A tryptophan sits among the strands of this site on the MliC family protein from Defluviicoccus vanus, in the company of a lysine, a glutamate and a loop of small residues.

The target sequence was: MIRSTFLCEDGRDLVVTFYTADPVRVVIVAGRRTIELPQALSASGARYSDGVTTFWNKGDQALFEWANGATHCRVRH

The starting antibody Fv was: VH: QVQLQESGPGLVAPSQSLSITCTVSGFSLTSYKVNWVRQPPGKGLEWLGMINNNGQTLYNSALKSRLSISKDNSKSQVFLKMNSLHTDDTARYYCARPGSYGRFYWGQGTTVTVSS VL: DIVLTQSPASLSASVGETVTITCRASGNIRNELAWYQQKQGKSPQLLVYYASNLADGVPSRFSGSGSGTQYSLKINSLQPDDFGSYYCQHDYSEYLTFGGGTKLEIK

Co-folded model of the target and the binder:
Amino acid sequence: MIRSTFLCEDGRDLVVTFYTADPVRVVIVAGRRTIELPQALSASGARYSDGVTTFWNKGDQALFEWANGATHCRVRH
Amino acid sequence: QVQLQESGPGLVAPSQSLSITCTVSGFSLTSYKVNWVRQPPGKGLEWLGMINNNGQTLYNSALKSRLSISKDNSKSQVFLKMNSLHTDDTARYYCARPGSYGRFYWGQGTTVTVSS
Amino acid sequence: DIVLTQSPASLSASVGETVTITCRASGNIRNELAWYQQKQGKSPQLLVYYASNLADGVPSRFSGSGSGTQYSLKINSLQPDDFGSYYCQHDYSEYLTFGGGTKLEIK
Repeated sequence: MIRSTFLCEDGRDLVVTFYTADPVRVVIVAGRRTIELPQALSASGARYSDGVTTFWNKGDQALFEWANGATHCRVRH
Repeated sequence: QVQLQESGPGLVAPSQSLSITCTVSGFSLTSYKVNWVRQPPGKGLEWLGMINNNGQTLYNSALKSRLSISKDNSKSQVFLKMNSLHTDDTARYYCARPGSYGRFYWGQGTTVTVSS
Repeated sequence: DIVLTQSPASLSASVGETVTITCRASGNIRNELAWYQQKQGKSPQLLVYYASNLADGVPSRFSGSGSGTQYSLKINSLQPDDFGSYYCQHDYSEYLTFGGGTKLEIK
């Protein structure tokens, strides 16, 4: 597994754990919430979604979407 | 070096089937997805479909009934098959692998002409 | 599906001029838009990603801007090497979606 912290334009930090198998998924810690998203299909990037919440990683950037909002994030090195 | 190279039949008759092979090097097909894109002469780019690292596929909905994408991981080859060819299928066919920052590594493309 | 409408379809300009190509999305794509340059007989090459980030090795006379549904590529002080075709592309869906292209020709 791989863990990264993302800094988002809406001011939140996401601690994202990428699981590369068994099954492929992400676990996102956003403040007091923990969100698990399964792998989803996409032509580009690594997309994780449960149909309501999406984390879509492309290089050192990601789009984080939820029911009525979205923010763009960048990995903290 | 990441490289992709397409190989196809050149000339194919209408109603026949098209088979194109994308041979890749510098990366493993078990770790990366591959996309297929075509470009008719003098026209724009059209996405055809993709095969994921685990073998799952996704197709352009307008072409889905005629397309099949498969791969052989051990041979580093991805295959595009298209049935029931029409002259409108004349195009340059590319395979491409996603990279960083929305970048793609593209093959040089192979031209397929559908003509009797 | 969110489609991209690119304009103009063709454009003639002289070396040293500044040109702007636009790309309109039929829905919000949240800056997940790239610009590509394609020379005759070659594969597309990335110029701009995430609407405004210049890809490595791309001259600073290229710039991307926009958000939501409206995006632009600007080329300042055109050089002879800049003539060719330009495509916008989004991947804010399961698919790749390309604009119709802009052919930039020397006047």

All structures and binding outcomes here were computed, and none was measured. Numbering is sequential along each chain, and each step was compared with the reference, the best design up to then.

The first step was light-chain S93N in CDR-L3, where the serine's contacts were unknown because the starting design had no reliable pose. For this binder, predicted association was disfavored relative to the reference. It could not be placed reliably either, leaving the drop unexplained.

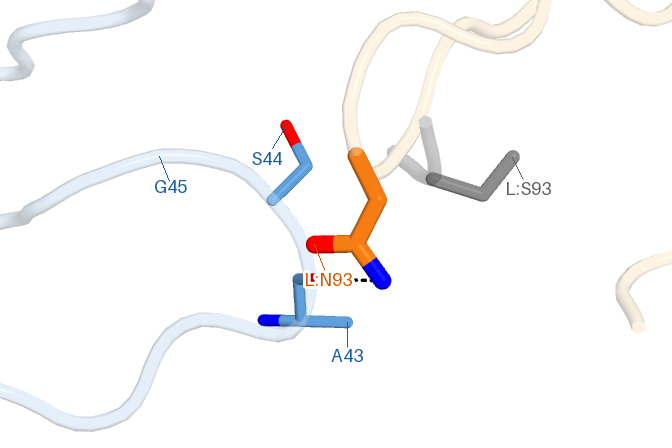
Light-chain S93N, with the old binder laid onto the new pose, the old side chain gray, the new orange, and target Ala43, Ser44 and Gly45 blue. In every panel, a dashed line is a polar contact in that particular model; the text follows the consensus of the predictions, so the two can differ.

Light-chain Y50F removed a hydroxyl from a CDR-L2 tyrosine whose partners were likewise unknown. It neither helped nor hurt modelled binding, and the pose remained uncertain.

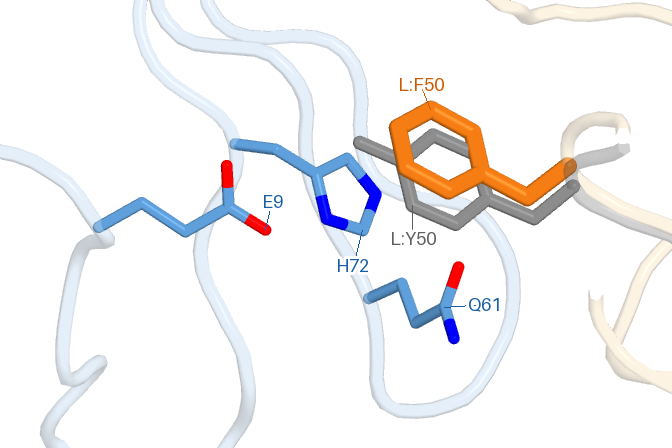
Light-chain Y50F with target Glu9, Gln61 and His72.

Heavy-chain K33D+Y101F reversed a charge in CDR-H1 and removed a hydroxyl in CDR-H3, again with no contacts to go on. The pair compromised predicted affinity. No trustworthy structure emerged to say why.

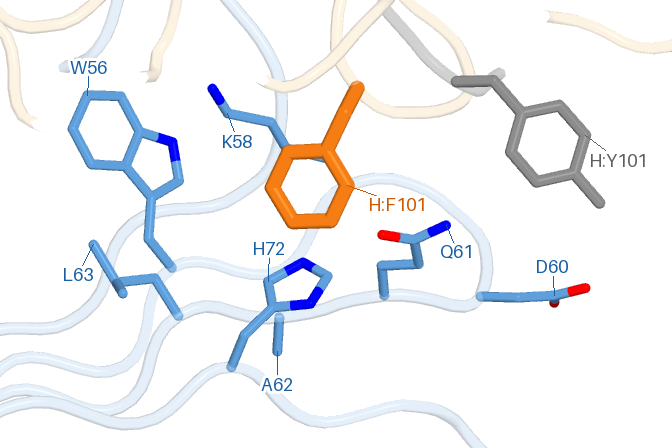
Heavy-chain Y101F with target Trp56, Lys58, Asp60 and nearby residues.

Light-chain S93T added a methyl group to the still unplaced CDR-L3 serine. The change helped computed binding and became the reference. The Fv now had a defined pose, although the threonine only grazed target Trp56. Its branched side chain may have steadied the loop, since so slight a contact explains little.

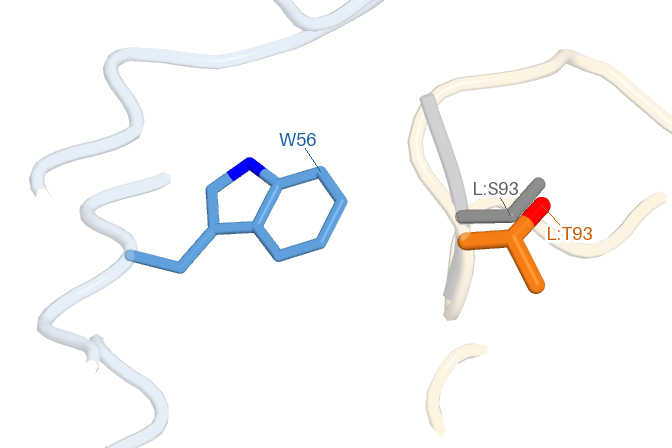
Light-chain S93T with target Trp56.

Next, heavy-chain P98S+S100Q in CDR-H3 came with light-chain Y50L. The proline had brushed target Ala43, the serine had no consistent partner, and the tyrosine had packed against and hydrogen-bonded to target His72. Predicted association was strongly favored, and all three substitutions were kept.

Heavy-chain Ser98 now hydrogen-bonded to the backbone of target Ala43, and heavy-chain Gln100 rested on target Gly59. Light-chain Leu50 retained only the packing against target His72, but the light-chain Arg30 backbone and light-chain Glu32 both gained hydrogen bonds to that histidine. Heavy-chain Asn52 loosened from target Leu41. The added hydrogen bonds plausibly outweighed the losses, though no single substitution could be credited.

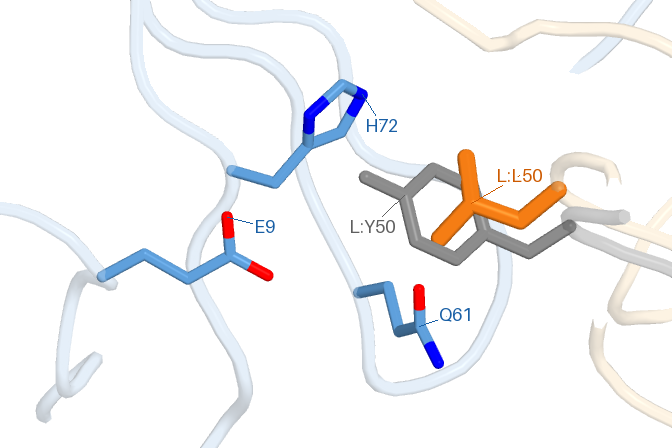
Light-chain Y50L with target Glu9, Gln61 and His72.

Heavy-chain N54Y+G102E replaced a CDR-H2 asparagine that scarcely reached target Gln39 and a CDR-H3 glycine with no regular contact. The pair helped modelled binding and was carried forward. The tyrosine lay against target Val24 and Gln39, and the glutamate against target Lys58. Either may have helped by covering more surface, and the acid suited the lysine's charge, although no salt bridge appeared.

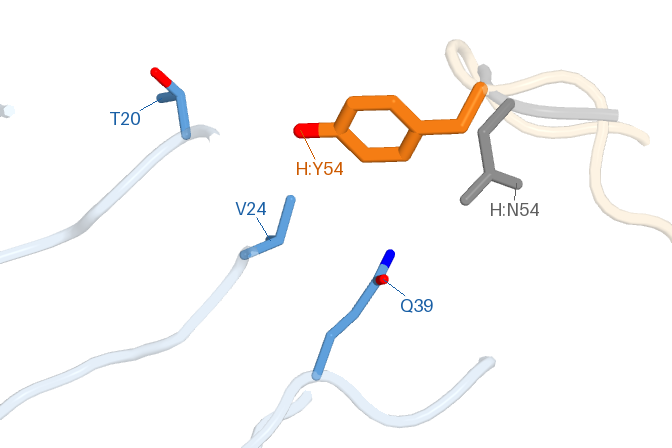
Heavy-chain N54Y with target Thr20, Val24 and Gln39.

Heavy-chain N35W was then combined with light-chain Y92V. The CDR-H1 asparagine had hydrogen-bonded to the backbone of target Ala43, while the CDR-L3 tyrosine had lain across target Leu63 and Glu65, hydrogen-bonding to the latter. The substitutions severely compromised predicted affinity, and the pose became unreliable. Tryptophan might have crowded the target loop, and valine lacked the tyrosine's reach and hydroxyl, so either could have been responsible.

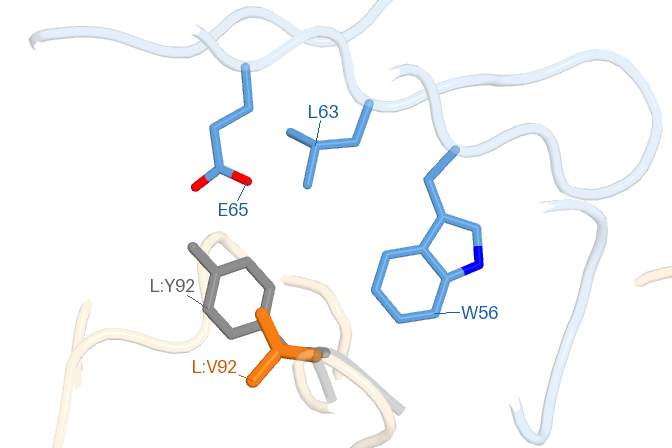
Light-chain Y92V with target Trp56, Leu63 and Glu65.

Heavy-chain N52T altered a CDR-H2 residue in glancing contact with target Gln39 and Leu41. The change hurt computed binding and was dropped. Threonine kept only the faint contact with Leu41, a difference too small to explain the result convincingly.

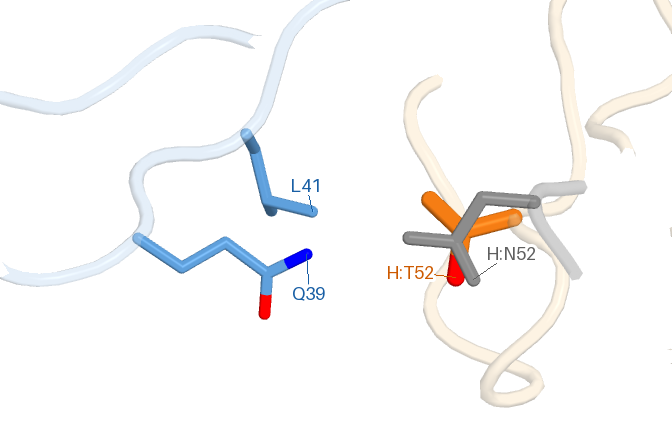
Heavy-chain N52T with target Gln39 and Leu41.

Light-chain R30K exchanged a CDR-L1 arginine that had salt-bridged to target Glu65, leaned on target Ala70 and hydrogen-bonded through its backbone to target His72. Predicted association was on par with the reference, which kept arginine. Lysine lost the packing but preserved both polar interactions, suggesting that these mattered more.

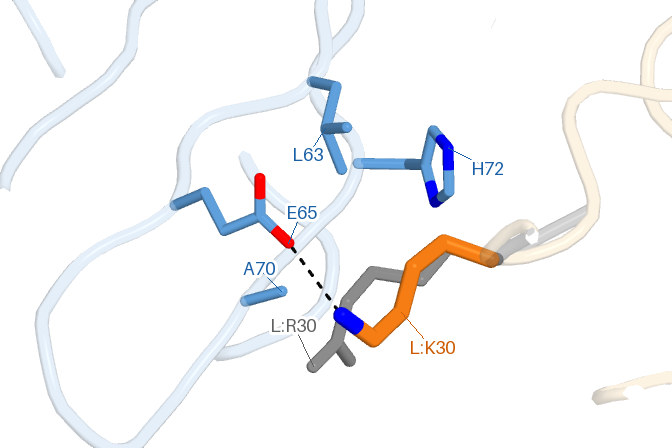
Light-chain R30K with target Leu63, Glu65, Ala70 and His72.

Light-chain Y49F involved a framework tyrosine that just reached target Gln61. It neither helped nor hurt modelled binding and was not retained. Phenylalanine made the same marginal contact, so the hydroxyl seemed dispensable.

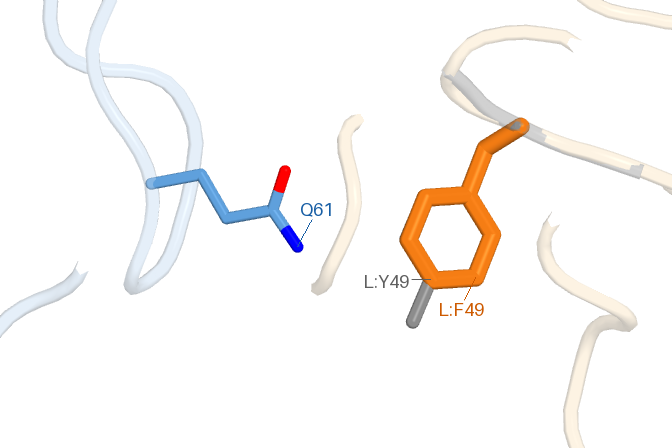
Light-chain Y49F with target Gln61.

Light-chain L50M replaced the leucine resting against target His72. The substitution left predicted affinity about the same, and leucine stayed. Methionine packed against the same histidine, apparently an equivalent nonpolar partner for the ring.

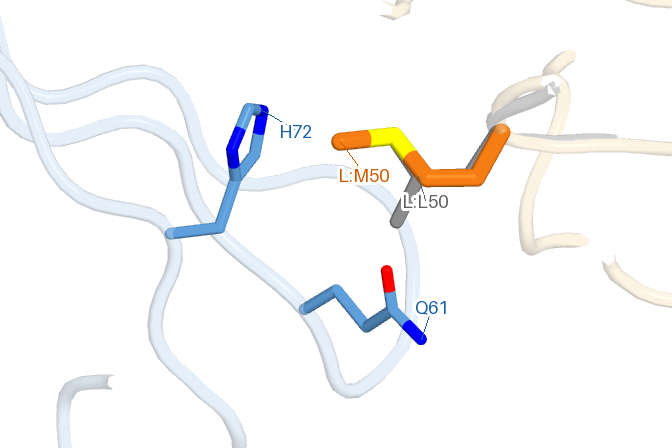
Light-chain L50M with target Gln61 and His72.

Light-chain L50Y+Y92G changed both the leucine on target His72 and the tyrosine on target Leu63 and Glu65. This hurt computed binding badly, and no dependable pose remained. Glycine removed the ring and its hydrogen bond and may have loosened CDR-L3, though the restored light-chain Tyr50 could also have contributed.

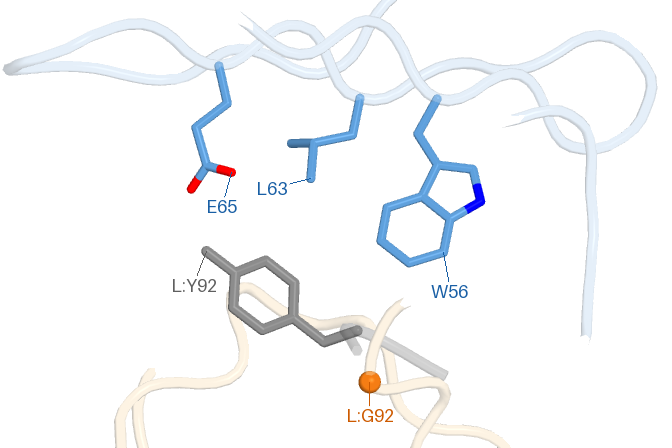
Light-chain Y92G, with the variant laid onto the earlier design's pose, beside target Trp56, Leu63 and Glu65.

Heavy-chain K33H+Y54I came together with light-chain R30L. The lysine had hydrogen-bonded to target Ser42 and Gly45 and packed against target Ala43. The tyrosine had covered target Val24 and Gln39, and the arginine had paired with target Glu65. Predicted association was strongly disfavored.

Histidine kept the bond to the target Gly45 backbone and met target Ser44, but let go of Ser42 and Ala43. Isoleucine hardly reached the tyrosine's partners, and leucine retained only the backbone bond to target His72. Neighboring heavy-chain contacts shifted, with some gained and others lost. The gains presumably could not offset weakening in three places at once.

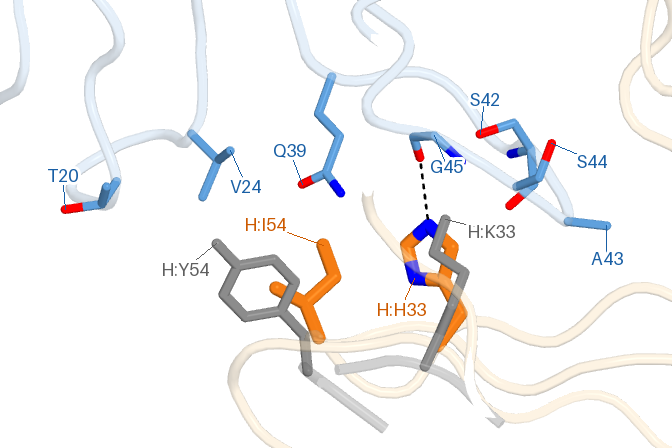
Heavy-chain K33H+Y54I with target Val24, Gln39 and the loop from Ser42 to Gly45.

Heavy-chain Q100D was tried with the light-chain reversions L50Y+T93S. The glutamine had shared a backbone-to-backbone hydrogen bond with target Gly59, the leucine had rested on target His72, and the threonine had skimmed target Trp56. The combination greatly hurt modelled binding. Those contacts all survived, and light-chain Arg30 gained packing against target Leu63, but both it and light-chain Glu32 lost their hydrogen bonds to target His72. The same bonds had appeared when light-chain Leu50 arrived, hinting that tyrosine there obstructed them, although that reversion was never tested alone.

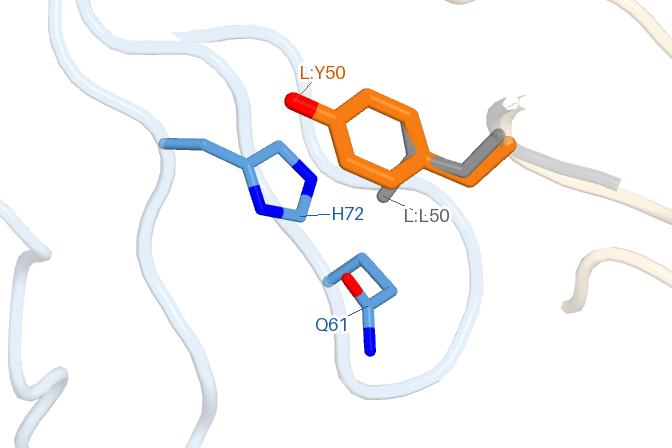
Light-chain L50Y with target Gln61 and His72.

Heavy-chain M50N and light-chain Y92H replaced the CDR-H2 methionine against target Ala43 and the tyrosine across target Leu63 and Glu65. The pair sharply compromised predicted affinity. Asparagine hydrogen-bonded to the backbone of target Ser42 and Ala43, but histidine only grazed target Trp56, Leu63 and Glu65, and heavy-chain Lys33 no longer packed against target Ala43. The new bonds probably did not repay the lost packing and the tyrosine's hydrogen bond.

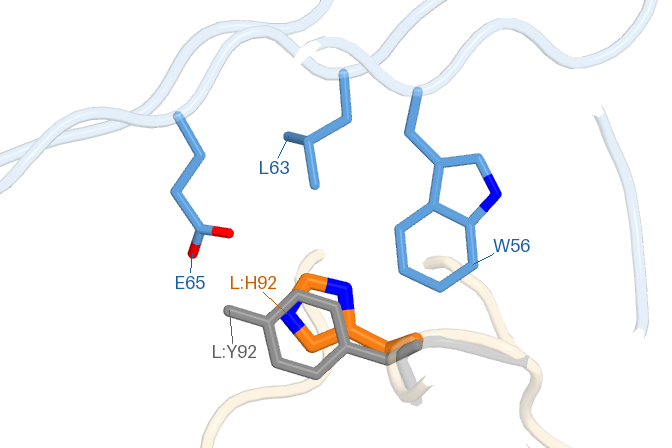
Light-chain Y92H with target Trp56, Leu63 and Glu65.

The best design overall carried heavy-chain P98S+S100Q+N54Y+G102E and light-chain S93T+Y50L. It was predicted to bind far better than the start, with moderate confidence in the interface.

Its sequence was: VH: QVQLQESGPGLVAPSQSLSITCTVSGFSLTSYKVNWVRQPPGKGLEWLGMINNYGQTLYNSALKSRLSISKDNSKSQVFLKMNSLHTDDTARYYCARSGQYERFYWGQGTTVTVSS VL: DIVLTQSPASLSASVGETVTITCRASGNIRNELAWYQQKQGKSPQLLVYLASNLADGVPSRFSGSGSGTQYSLKINSLQPDDFGSYYCQHDYTEYLTFGGGTKLEIK

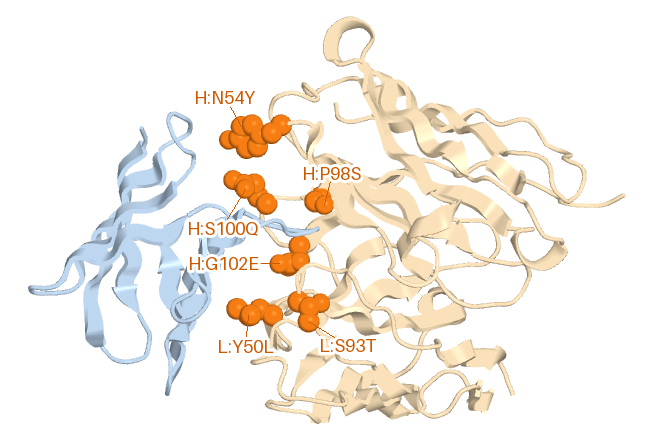
The whole final complex, with the target pale blue, the binder pale orange and side chains that differ from the start as orange spheres.

Taken together, the predictions favored a binder that held the target's Ser42 to Gly45 loop with both hydrogen bonds and nonpolar packing. Heavy-chain Lys33 and Asn35 supplied donors to its backbone, while heavy-chain Trp47 and Met50 and light-chain Leu96 surrounded target Ala43. On the strands they favored complementary charges, with light-chain Glu32 and Asp91 bridging to target Lys58, and arginine or lysine at light-chain position 30 bridging to target Glu65.

They also favored leucine or methionine at light-chain position 50 against target His72, threonine at light-chain position 93, and tyrosines at heavy-chain position 54 and light-chain position 92. Threonine at heavy-chain position 52 was disfavored. So was every variant that replaced light-chain Tyr92 or heavy-chain Lys33 or restored light-chain Tyr50, though those substitutions always came in company and their separate costs remained unknown.